Rebuilding a nanobody interface against an IPExxxVDY family protein

The target is an IPExxxVDY family protein from a Flavobacteriaceae bacterium, and the binder is a nanobody. Every structure, contact and verdict on binding below is computed; none has been measured in an experiment. Residues are numbered sequentially along each chain as shown.

Target sequence: MSQIVSLNVPKHIISHSETDDFGEIIAIHCSLEPFDLAFKINSLLGIRLIRSNHDISFKKSEERYMAYSFEPDLNGPLIYLYSNSFIKSHVIKDSGLLFDHQTTEMFLIPELKQADFIIKYVDEKKTVDSFIKSLSLLKEIYSCYRVKKTKIKSKQNLIL

Starting nanobody sequence: QVQLQESGGGLVQPGGSLRLSCAASGSGFRVDEAGWYRQTPGNQRELVATIESDGTTNYADSLKGRFTISRENAENTVYLQMNSLKPEDTAIYYCKYLTTDEDGHLGAYWGQGTQVTVSS

The first round tests Y109H, near the end of the binder's CDR3 loop. The mutation is favored by the calculation, and the new sequence becomes the reference. In the starting design, Tyr109 rests against Ser143 and Tyr145 of the target. His109 gives up Tyr145 but keeps its place against Ser143 and forms a hydrogen bond with it. A smaller, polar ring probably suits a serine well. The gain comes despite a loss elsewhere in the loop, where the binder's Leu98 no longer holds its contact with target Lys133.

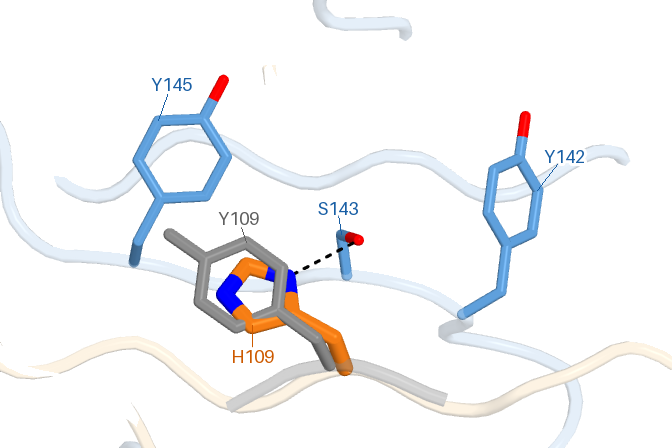
Close-up of Y109H, with the old side chain in gray, the new one in orange and target residues Tyr142, Ser143 and Tyr145 in blue. Only one of the repeated predictions is pictured each time, with dashes for its possible hydrogen bonds; the text goes by what most predictions agree on, which may be fewer bonds.

The next round takes up L98F, also in CDR3. This change is predicted to improve binding, and it is carried forward into the reference. Leu98 has no lasting contact with the target before the mutation, whereas Phe98 lies against target Lys133. The likely reason is size: the larger aromatic side chain can cover the long carbon chain of a lysine. The binder's Gln1, at the start of the framework, also gains a contact with target His29, so the benefit may not belong to Phe98 alone.

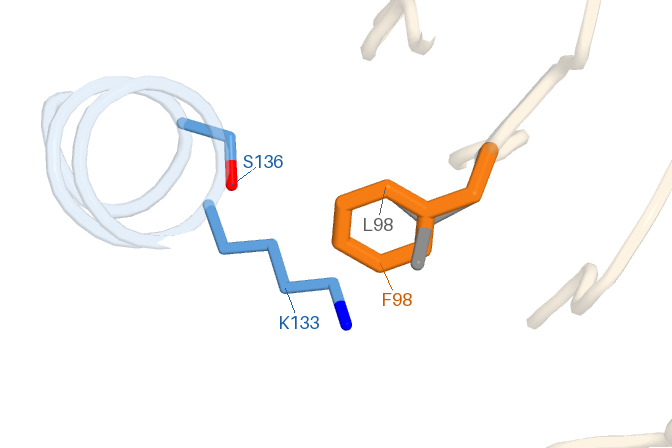
Close-up of L98F beside target residues Lys133 and Ser136.

L106D places an acid in the middle of CDR3. Predicted affinity falls sharply, and the reference stays as it was. Leu106 sits among target residues Asp129, Ile132 and Lys133, while its backbone pairs with the backbone of Arg146. With Asp106 the model no longer settles on a reliable placement, so there are no new contacts to interpret. A negative charge is probably a poor neighbor for the greasy Ile132 and for Asp129, which is itself acidic.

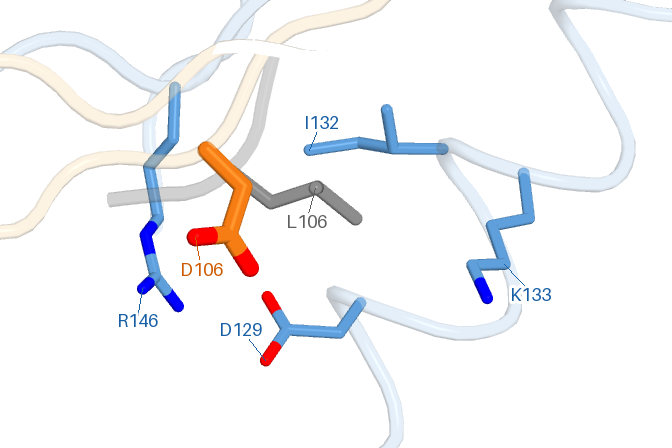
Close-up of L106D, with target residues Asp129, Ile132, Lys133 and Arg146.

One position earlier in the loop, the mutation is H105Y. It is expected to enhance affinity by a wide margin, and Tyr105 joins the reference. His105 makes a hydrogen bond to target Arg146 and lies against both Arg146 and Lys148. Tyr105 loses that hydrogen bond but spreads over Arg146, Val147 and Lys148. The broader aromatic surface presumably more than repays the lost bond. Nearby, the binder's Asp103 adds a salt bridge to target Lys151 to the one it already has with Lys148, and the two effects cannot be separated here.

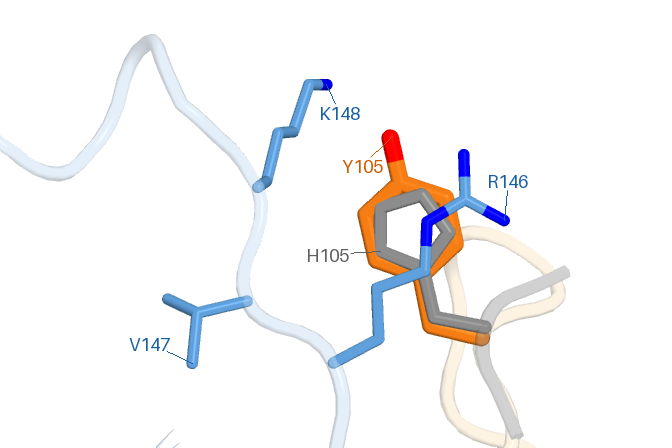
Close-up of H105Y against target residues Arg146, Val147 and Lys148.

Position 106 returns with L106Q, which swaps the leucine for a polar but uncharged side chain. The calculation disfavors it, and the leucine is kept. Gln106 still touches target Asp129, and its backbone still pairs with that of Arg146, but the contacts with Ile132 and Lys133 are gone. A polar amide is probably less at home than leucine beside an isoleucine.

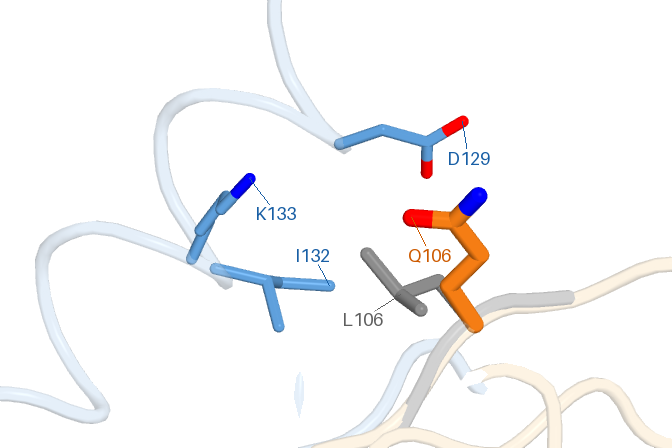
Close-up of L106Q, with target residues Asp129, Ile132 and Lys133.

G107D gives a side chain to a CDR3 position that has none. The mutation is expected to hurt badly, and the reference does not change. Gly107 only grazes Cys144 and Tyr145 of the target, so little direct contact is at stake. Even so, the model with Asp107 finds no dependable arrangement of the two proteins. One plausible reading is that the loop runs too close to the target here to make room for a side chain.

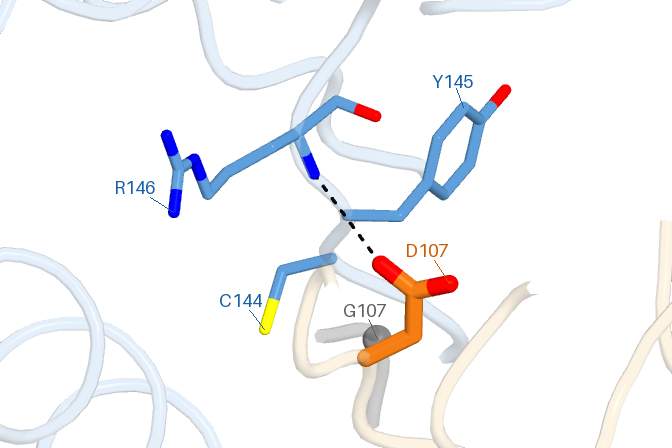
Close-up of G107D near target residues Cys144, Tyr145 and Arg146.

In Y105T, the tyrosine now in the reference gives way to a small, branched side chain. This is predicted to impair binding severely, and Tyr105 remains. Thr105 keeps only the contact with target Arg146, while those with Val147 and Lys148 disappear. Threonine is probably too small to cover the surface that the aromatic ring spans.

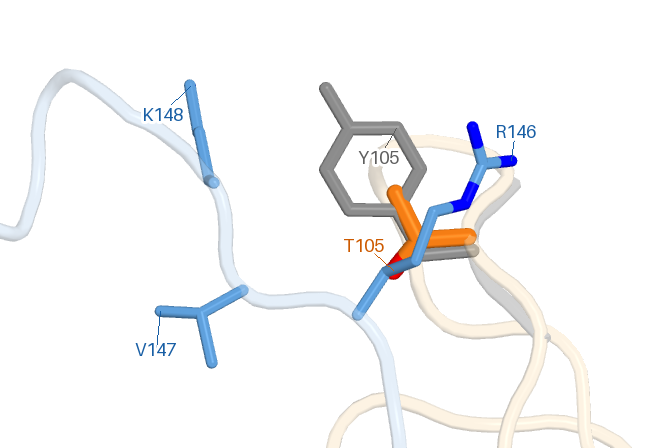
Close-up of Y105T, with target residues Arg146, Val147 and Lys148.

D103G removes a charged side chain from CDR3. The change is expected to reduce affinity, so Asp103 stays. In the reference, Asp103 forms salt bridges with Lys148 and Lys151 of the target and rests against Lys148. Gly103 has no side chain and keeps no stable contact. The loss of a negative charge facing two positive ones is the natural explanation.

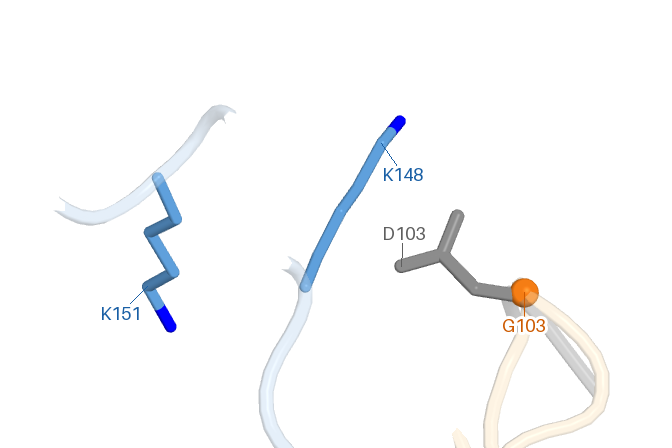
Close-up of D103G, with target residues Lys148 and Lys151.

V31T moves to CDR1, away from the loop examined so far. The calculation sees essentially no difference, and the valine is retained. Neither Val31 nor Thr31 has a lasting contact with the target. A neutral result is therefore unsurprising: the two side chains are similar in size, and their difference in polarity is not brought to bear on the target.

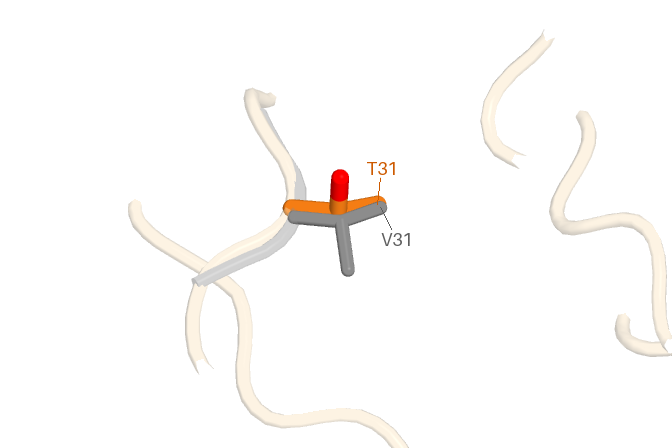
Close-up of V31T, where no target residue is close enough to be drawn.

L106N offers position 106 another uncharged polar side chain, shorter than glutamine. Predicted affinity drops steeply, and Leu106 is kept once more. Asn106 touches target Asp129 and preserves the backbone pairing with Arg146, but it loses Ile132 and Lys133. As with glutamine, a polar group probably replaces leucine poorly beside Ile132. The contacts listed for the two variants are the same, however, so they do not explain why asparagine fares worse.

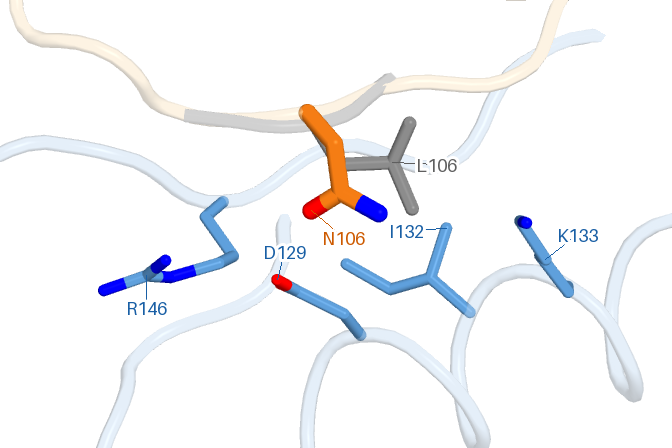
Close-up of L106N, with target residues Asp129, Ile132, Lys133 and Arg146.

G107E puts a longer acid at the glycine position. It is strongly disfavored by the calculation, and the reference stands. As with aspartate, the model gives no trustworthy placement for Glu107, so the slight approach of Gly107 to target Cys144 and Tyr145 has no counterpart to compare. Lack of room for a side chain remains a reasonable inference, though two acids alone cannot separate the effect of bulk from that of charge.

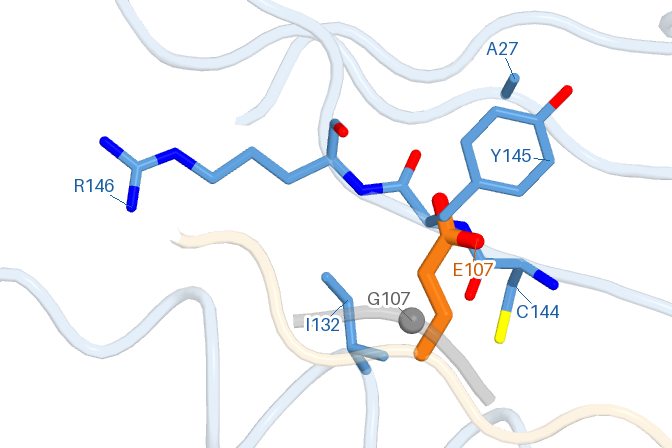
Close-up of G107E, the variant laid onto the earlier design's pose, with nearby target residues including Cys144, Tyr145 and Arg146.

K96T shortens a side chain at the start of CDR3. The mutation is predicted to impair binding, and Lys96 is retained. The lysine side chain hydrogen-bonds to both the side chain and the backbone of target Ser136 and lies against that residue. Thr96 keeps none of this, probably because it is too short to reach. The binder's Phe98 picks up a contact with Ser136, which evidently does not make up for the loss in the model.

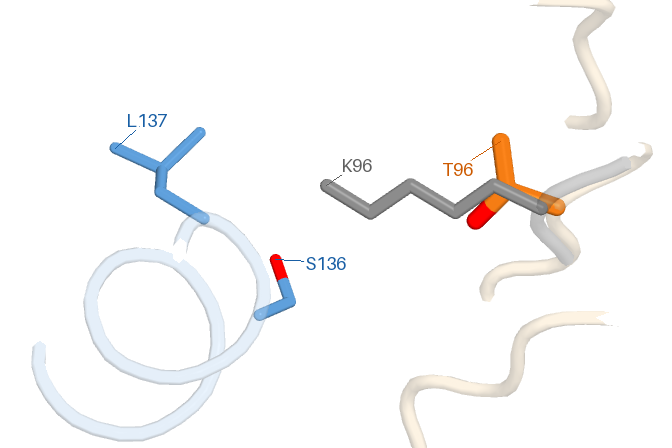
Close-up of K96T, with target residues Ser136 and Leu137.

D101R reverses the charge at another CDR3 position. Predicted affinity falls by a large amount, and the aspartate stays. Asp101 itself has only a marginal contact with target Arg146. Arg101 instead brings its positive charge near the target's Lys151, and the binder's Asp103 loses its salt bridge to that same lysine. Repulsion between like charges is the probable cause.

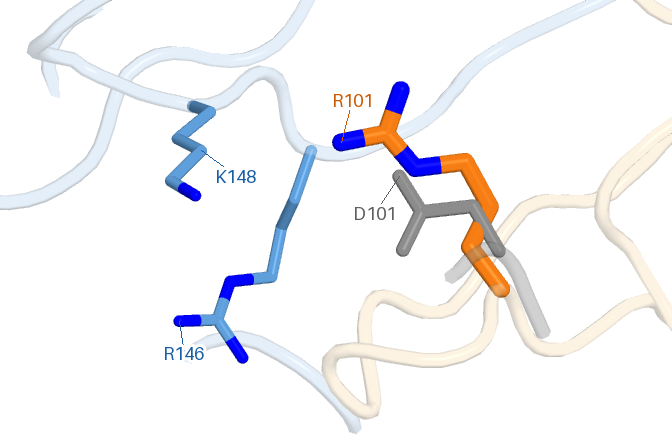
Close-up of D101R, with target residues Arg146 and Lys148.

Y105S tries a small polar side chain where the reference has tyrosine. It is expected to hurt, and Tyr105 holds its place. Ser105 touches target Arg146 but not Val147 or Lys148, the same shrinkage seen with threonine, and lost aromatic surface is again the likely reason. This time the backbone of the binder's Gly104 gains a hydrogen bond to Arg146. Whether that bond accounts for the smaller penalty than threonine's is uncertain.

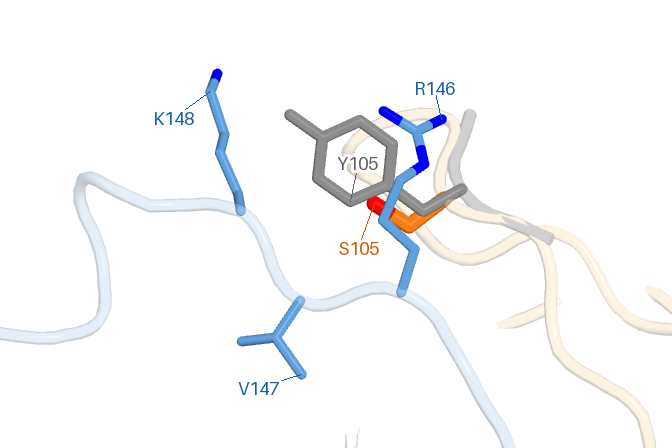
Close-up of Y105S, with target residues Arg146, Val147 and Lys148.

A108R replaces a very small CDR3 side chain with a long, charged one. The calculation disfavors it heavily, and the alanine remains. Ala108 contributes through its backbone, which pairs with the backbone of target Cys144. No reliable placement emerges for Arg108, so the fate of that pairing cannot be read. The bulk of arginine is the simplest suspect, though its charge may matter too.

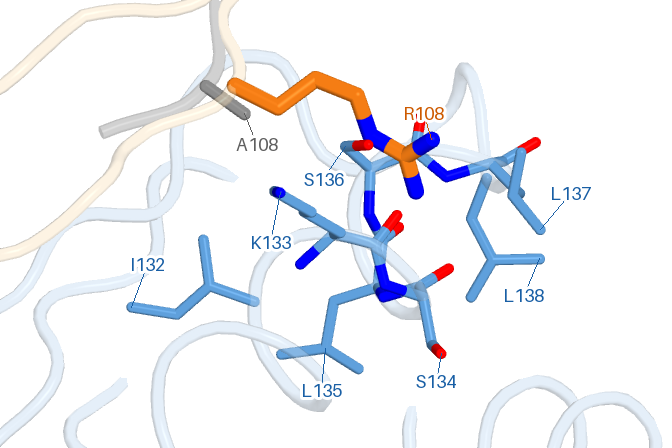
Close-up of A108R, the variant laid onto the earlier design's pose, with nearby target residues including Ile132, Lys133 and Ser136.

G107S makes a much smaller addition at position 107. Binding is nonetheless predicted to be far weaker, and the glycine is kept. Here the model does give contacts: Ser107 rests against target Tyr145, and Phe98 reaches Ser136. In exchange, Asp103 loses its salt bridge to Lys151, and Leu106 loses its backbone pairing with Arg146. Even a small side chain seems to disturb how the neighboring loop residues sit.

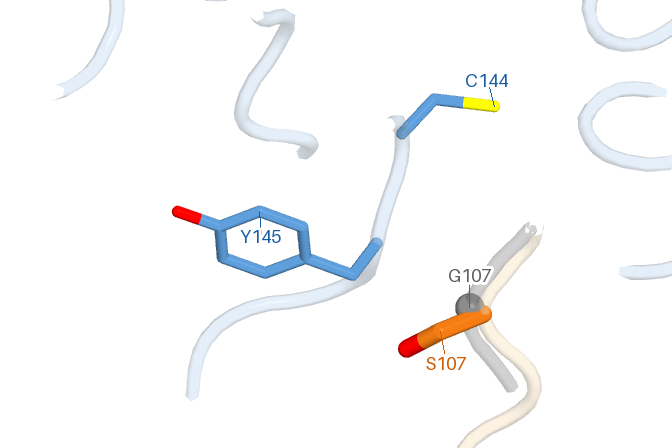
Close-up of G107S, with target residues Cys144 and Tyr145.

G107K brings a long, positively charged side chain to the same glycine. This too is expected to reduce affinity greatly, and the reference is unchanged. The model again lacks a dependable placement, so Lys107 has no contacts to set against the faint ones of Gly107. Since acidic, basic and small neutral side chains all fare badly here, the presence of any side chain is a likelier problem than a particular charge.

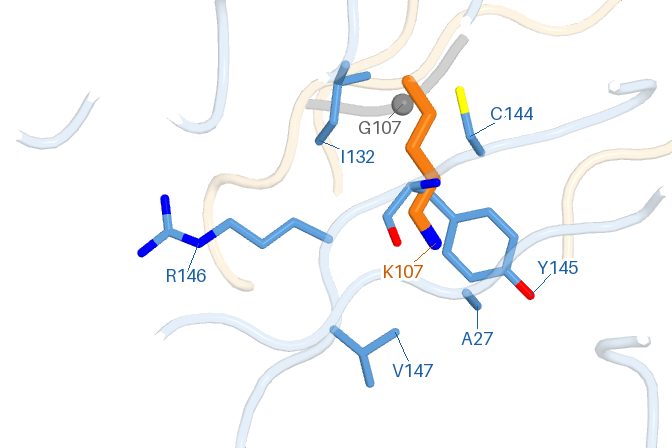
Close-up of G107K, the variant laid onto the earlier design's pose, with nearby target residues including Cys144, Tyr145 and Arg146.

The best design overall is therefore the reference carrying Y109H, L98F and H105Y, and its predicted affinity is far above that of the starting nanobody.

Final nanobody sequence: QVQLQESGGGLVQPGGSLRLSCAASGSGFRVDEAGWYRQTPGNQRELVATIESDGTTNYADSLKGRFTISRENAENTVYLQMNSLKPEDTAIYYCKYFTTDEDGYLGAHWGQGTQVTVSS

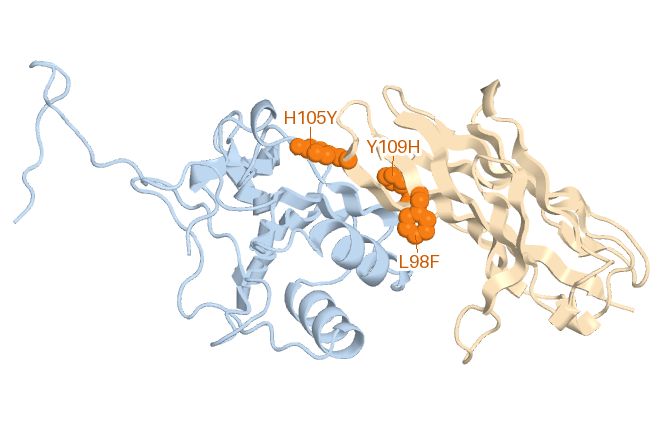
The whole final complex, with the target in pale blue, the binder in pale orange and the side chains that differ from the start as orange spheres.

Taken together, the predictions favor a CDR3 that combines aromatic cover, well-placed charge and a tight backbone fit. Position 105 wants a broad aromatic side chain over target Arg146, Val147 and Lys148; tyrosine is preferred to histidine, threonine and serine. Position 106 wants leucine beside Ile132, since aspartate, glutamine and asparagine all lose ground. Phenylalanine at 98, against Lys133, and histidine at 109, bonded to Ser143, are each preferred to the residue they replace, although other contacts shift alongside both.

The target's lysines reward negative charge at position 103, and arginine at 101 shows the risk of bringing positive charge near them. Positive charge is not excluded everywhere, because Lys96 serves well where it can reach Ser136. Position 107 should stay glycine, as all four replacements are heavily penalized. Position 108 is best left small, on the evidence of a single arginine. In CDR1, position 31 appears indifferent to the one change tried.

The framework also takes part: Gln1 bonds with His29 and Tyr145, Arg45 with the backbone of Leu137, and Trp110 with the backbones of Ser136 and Tyr142. None of these three was varied, so keeping them is a cautious choice rather than a tested lesson.